Binder design against a DUF1844 domain-containing protein from Marinimicrobia bacterium

Target sequence: MSEDKREKDKVLFISLVQSLAANCWIQLGKHINPVTGKLEKNLKEASFTIDLLDMLQAKTNGNLSPEEAAFLEKTISELKMNYVDEKMKEEKGQKKEGKEEGKEPSPAEENKKKEEKKRETRELNK

Starting binder sequence: NDDEEFAKDLAILVFQNAIIYFSFYAEGKGGDVDEDDAIDFYKDFVDNFLSFVSSEKLKKLLKKYLDKLLDKFIEAIKKILKILKKLKKNQ

All structures and binding effects here are computed, and only experiments could confirm them.

1. Q: What do L10V and L58K, in the binder's first and third helices, do to the starting design?

A: Predicted binding is about the same. V10 meets target V11 as leucine did, and the longer K58 reaches target D4, E7 and K8, forming a salt bridge with D4. Binder V53, however, loses target V11. The start remains the working design.

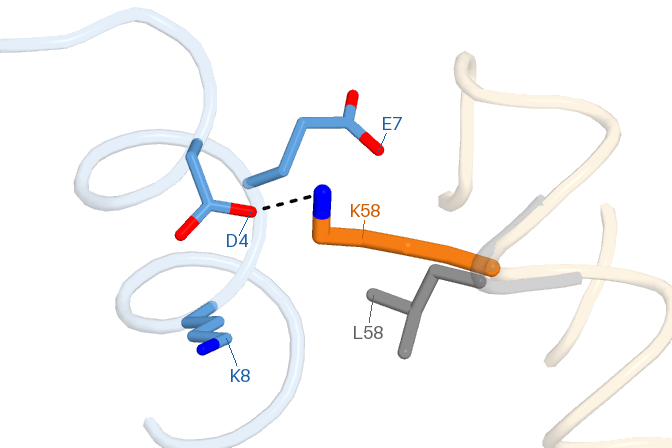
L58K near target D4, E7 and K8, with the old side chain gray, the new one orange and target residues blue. Throughout, dashed lines are the polar contacts of just the one model drawn; the text counts only contacts that most of the models share.

2. Q: How does E27Q in helix 1 fare?

A: The modelled interaction gets weaker. E27 hydrogen-bonds to target H31 and the backbone of I32, whereas Q27 only rests against I32, and the binder shifts. The carboxylate may suit this loop better than a neutral amide, and it stays.

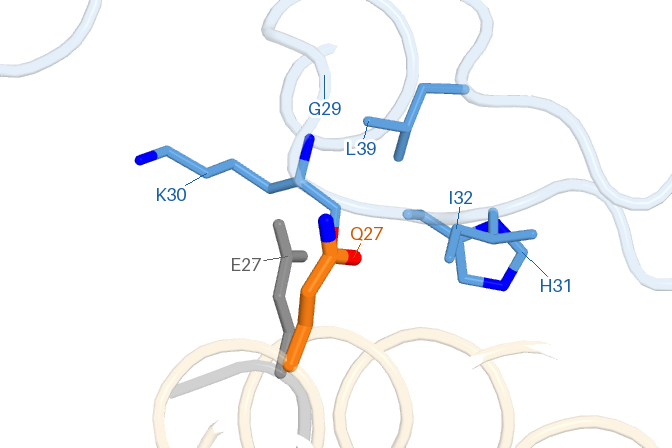
E27Q beside target K30, H31 and I32.

3. Q: What follows from adding a hydroxyl in helix 2 with F49Y?

A: The model sees little difference. F49 lies against target V11, I14 and S15; tyrosine keeps I14 and hydrogen-bonds to S15 and the V11 backbone. Those bonds may only repay the cost of taking a hydroxyl out of water. F49 is retained.

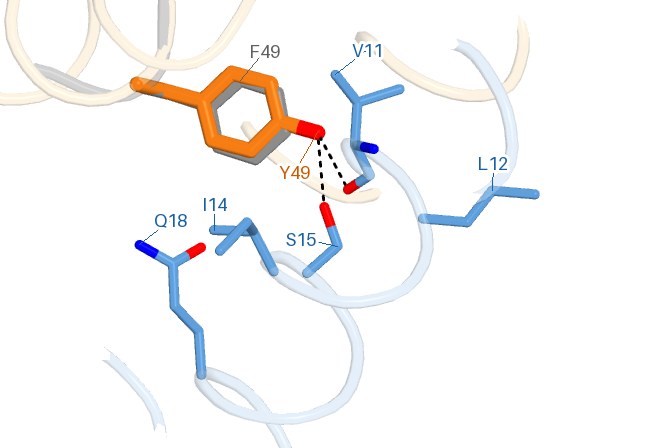
F49Y among target V11, I14 and S15.

4. Q: What happens with N17H and F49S together?

A: This variant underperforms in silico and is dropped. H17 touches target S15 and S19 without asparagine's hydrogen bonds, and the small S49 makes no lasting contact. Binder I80 and I83 also lose target P34 and G37. Either change could be responsible.

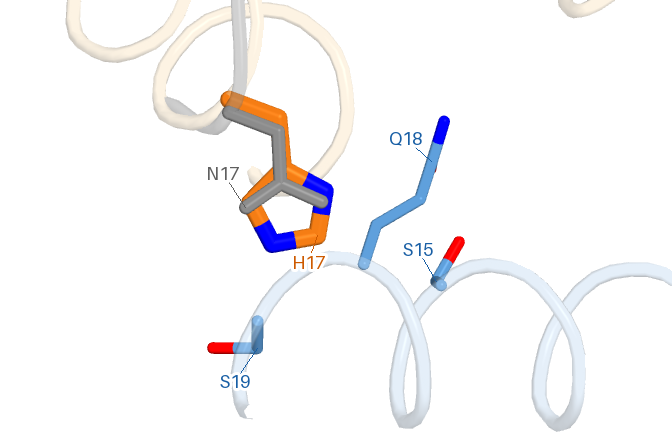
N17H near target S15, Q18 and S19.

5. Q: What is the effect of L87H in helix 3?

A: Predicted binding hardly moves. Histidine keeps leucine's contact with target I32 and adds a hydrogen bond to the G37 backbone. The position appears to tolerate a polar ring without benefiting, so L87 stays.

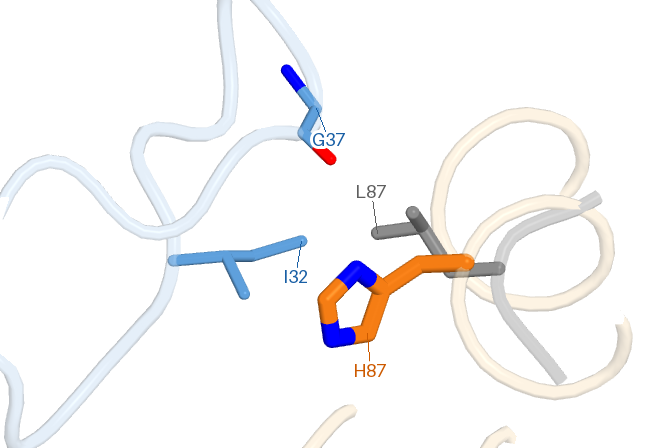
L87H beside target I32 and G37.

6. Q: How does F49L compare with the working design?

A: It is predicted to bind much more tightly and becomes the working design. Leucine keeps only target I14 of the ring's three partners, but binder L13, F52 and L58 gain contacts with target S15, K10 and E7, respectively. A less bulky side chain may let its neighbors settle closer.

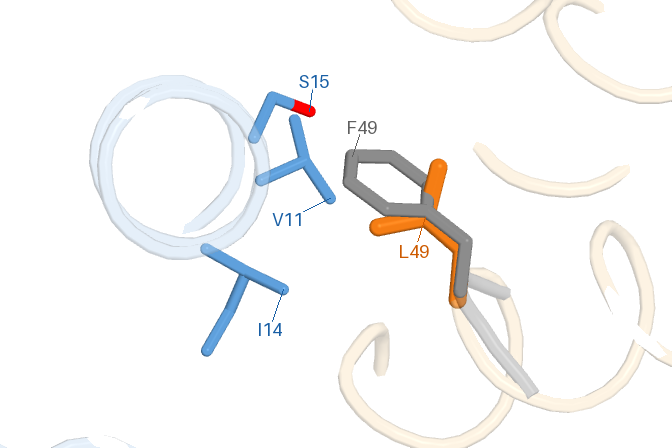
F49L near target V11, I14 and S15.

7. Q: What comes of pairing E27Q with F52K in helix 2?

A: The pair is less likely to bind, by the model, and is discarded. Q27 loses only the hydrogen bond to target H31. K52 keeps target I14 and a backbone hydrogen bond to K10, but gives up the ring's packing against K10, E67 and F71. E27Q was unfavorable alone, so lysine's share is uncertain.

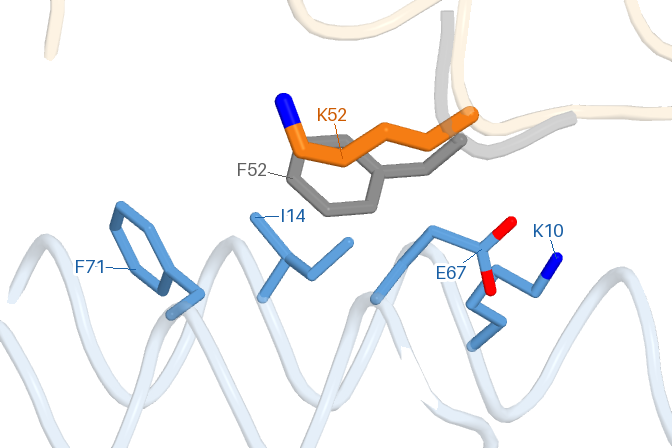
F52K among target K10, I14, E67 and F71.

8. Q: What about S54N and S55T, in the loop after helix 2?

A: Binding is predicted to be weaker, so both serines stay. Each position keeps its backbone hydrogen bond to target E7, and N54 adds another bond to that residue. The contacts do not explain the decline.

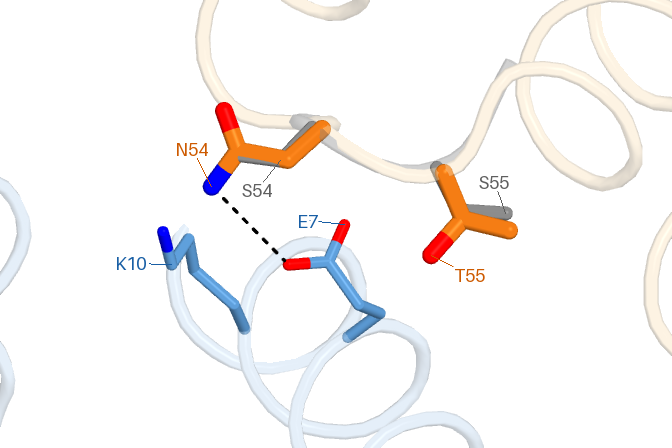
S54N and S55T near target E7 and K10.

9. Q: How does the model respond to Y21Q in helix 1?

A: The modelled interaction gets far weaker. Y21 lies against target Q18 and A22, with backbone hydrogen bonds to both, while glutamine only grazes them. An amide can hydrogen-bond too, but probably lacks the reach and broad surface needed here. Y21 remains.

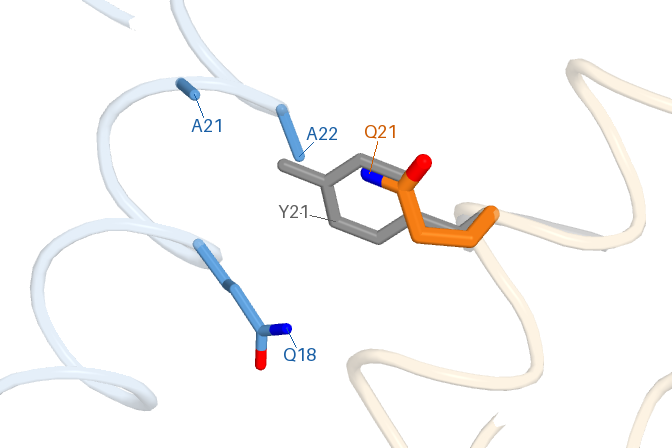
Y21Q beside target Q18, A21 and A22.

10. Q: What does F24M, also in helix 1, do?

A: It underperforms by a wide margin in silico and is set aside. F24 fits against target A22, W25, I26 and H31; methionine keeps only W25 and H31. The binder moves, its S23 losing target P34 and its E27 losing H31. The rigid ring seems to anchor this region as a flexible chain cannot.

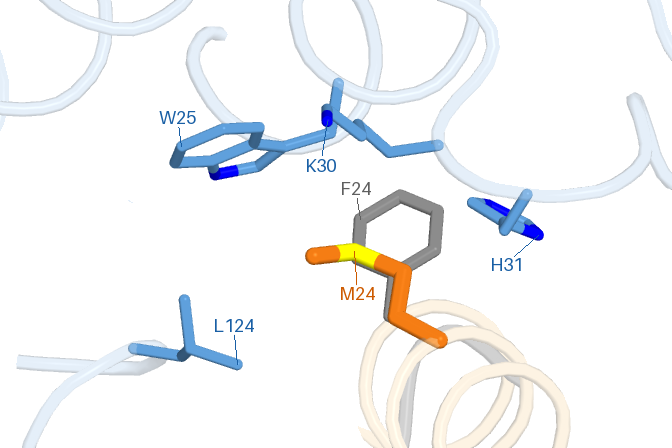
F24M near target W25, K30 and H31.

11. Q: What results when Y21Q is combined with the loop change S55D?

A: The variant is far less likely to bind, by the model, and is not kept. No reliable bound arrangement emerges, so its contacts cannot be read. Losing Y21's hold on target Q18 and A22 could suffice, which leaves the effect of aspartate near target E7 unknown.

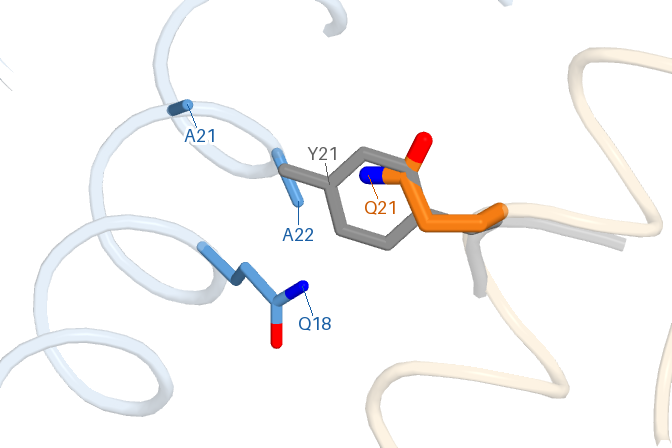
Y21Q with target Q18, A21 and A22.

12. Q: How does F24M fare alongside L84F in helix 3?

A: Predicted binding is much weaker, and the working design stands. F84 touches target I32 as leucine did, while M24 again misses target A22 and I26. The binder repositions, and its Y21 and S55 lose backbone hydrogen bonds to target A22 and E7. A ring at 84 does not appear to replace the one at 24.

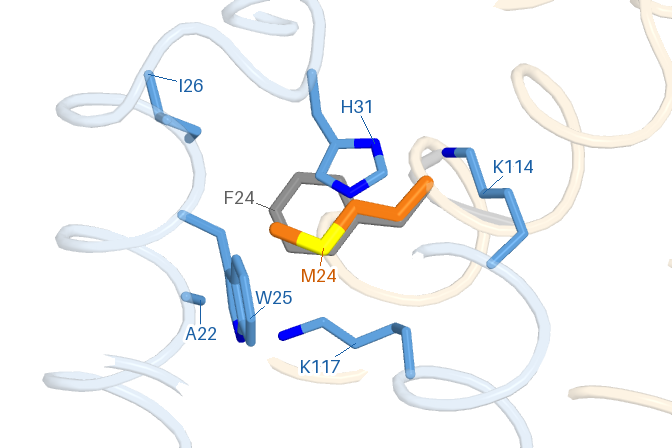
F24M near target A22, W25, I26 and H31.

13. Q: What do I20M in helix 1 and L49F do together?

A: The modelled interaction weakens, and neither is adopted. M20 preserves the contact with target P34. F49 recovers target V11 and S15, but the contacts that binder L13, F52 and L58 gained with leucine disappear. This fits crowding by the ring, though M20 may contribute.

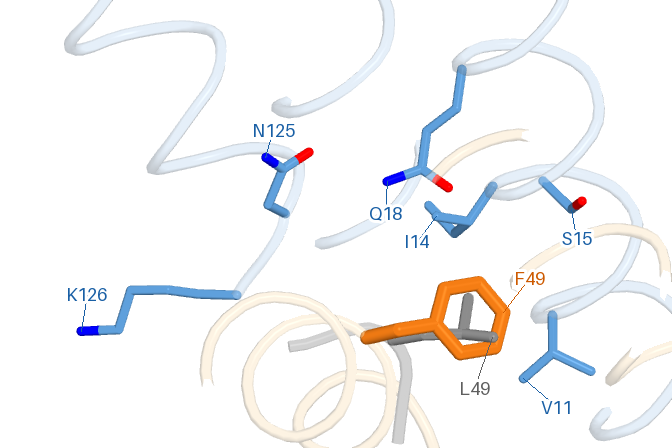
L49F among target V11, I14, S15 and Q18.

14. Q: What is the outcome of L10E and L13F in helix 1?

A: The pair outperforms the working design in silico and replaces it. E10 keeps target V11, adds L12 and hydrogen-bonds to S15. F13 spreads from target S15 onto L16 and S19, although binder N17 loses its hydrogen bond to S19. Broader coverage of this helix plausibly helps, but the credit cannot be divided.

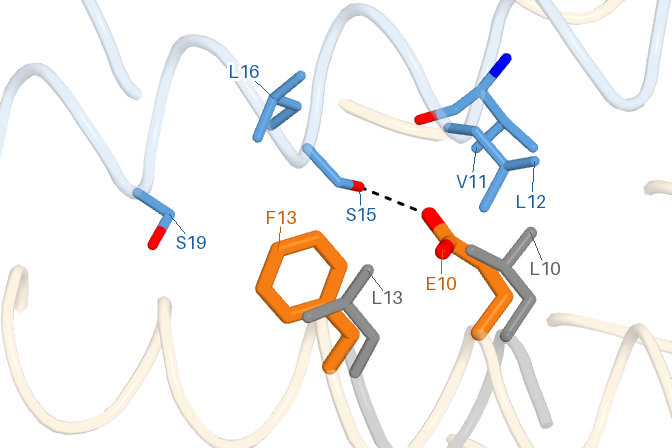
L10E and L13F along target V11, L12, S15, L16 and S19.

15. Q: What happens with F13Y plus F45L in helix 2?

A: The model finds binding far less likely and cannot place the binder with confidence. F13 had covered target S15, L16 and S19, while F45 only brushed target Q18. The hydroxyl may fit poorly, or F45 may support the binder's fold; this pair cannot tell us which. Both phenylalanines stay.

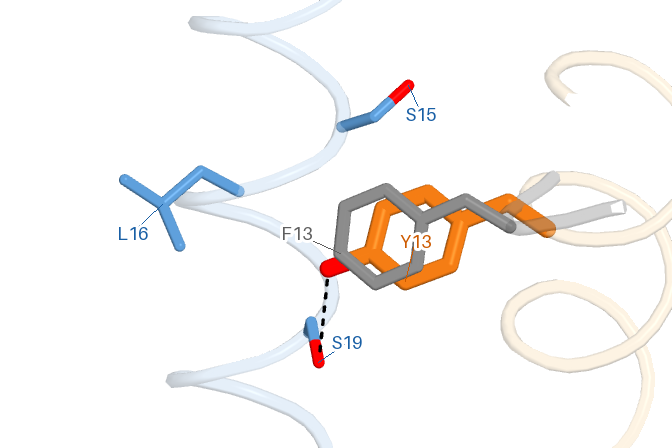
F13Y with target S15, L16 and S19.

16. Q: How do N48D and L49Q in helix 2 compare?

A: They perform about equally with the working design in silico, and it is kept. Neither residue at 48 holds a target contact. Q49 trades leucine's packing against target V11 and I14 for hydrogen bonds to S15 and Q18, suggesting that a mid-sized polar side chain can also serve.

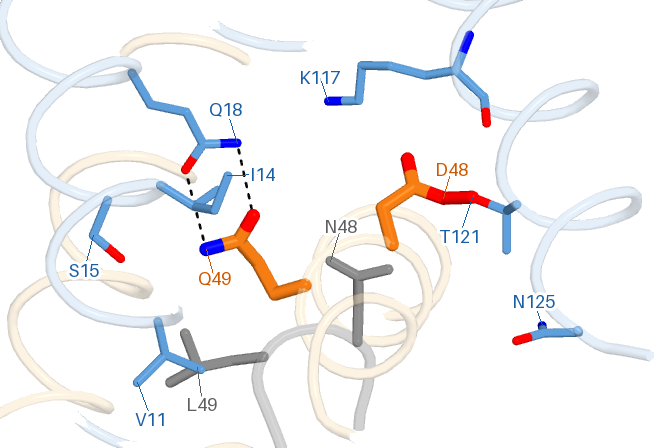
L49Q and N48D near target V11, I14, S15 and Q18.

17. Q: What do G28D in helix 1 and F52Y bring?

A: The variant is predicted to bind more tightly and becomes the working design. D28 just brushes target H31, where glycine had no lasting contact. Y52 keeps target I14, E67 and the backbone hydrogen bond to K10, and now leans on K10 instead of F71. Binder L87 regains target I32. Replacing glycine might also steady the helix, but neither change is isolated.

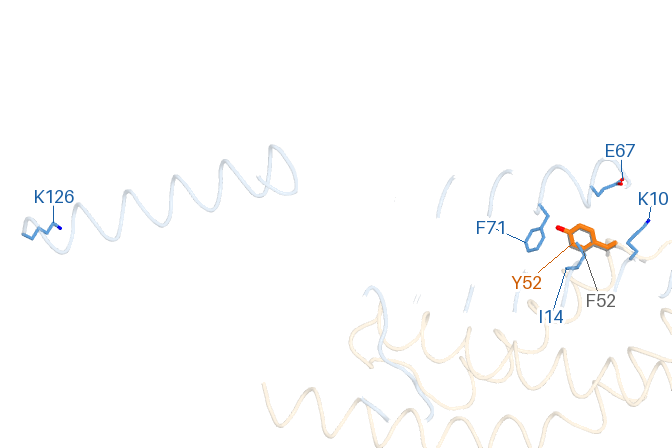
F52Y among target K10, I14, E67 and F71.

The best design overall carries L10E, L13F, G28D, L49 in place of F49, and F52Y. It far outperforms the start in silico, with a confidently predicted interface.

Final binder sequence: NDDEEFAKDEAIFVFQNAIIYFSFYAEDKGGDVDEDDAIDFYKDFVDNLLSYVSSEKLKKLLKKYLDKLLDKFIEAIKKILKILKKLKKNQ

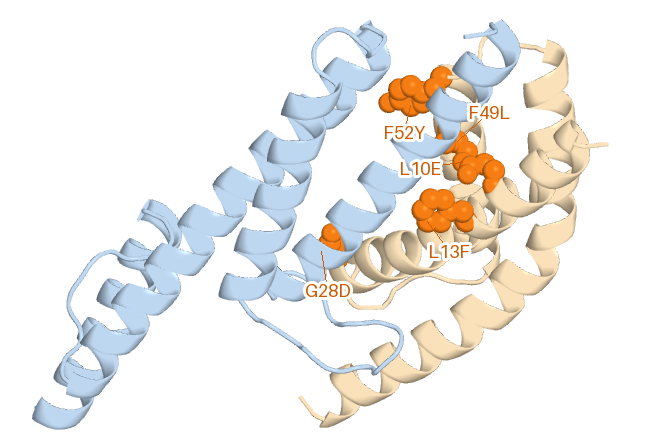
The final complex, with the target pale blue, the binder pale orange and side chains that differ from the start as orange spheres.

The predictions favor a binder whose first helix presents Y21 to target Q18 and A22, F24 to target A22, W25, I26 and H31, and E27 to target H31 and I32. Earlier in that helix, they favor E10 and F13 together along target V11 to S19, with N17 retained beside S15.

In helix 2, the model prefers a mid-sized residue at 49, leucine or perhaps glutamine, over an aromatic ring. The best design has a ring at 52 against target K10, I14 and E67, followed by serines at 54 and 55 whose backbones bond to target E7. Nonpolar binder residues at 20, 80, 83, 84 and 87 cover the target loop around I32, P34 and G37.

The predictions argue most strongly against Y21Q, F24M and the F13Y and F45L pair, and also against E27Q and the pairs N17H with F49S and S54N with S55T. Extra hydrogen bonds or a salt bridge did not by themselves improve predicted binding, so fit across the whole interface appears to matter more.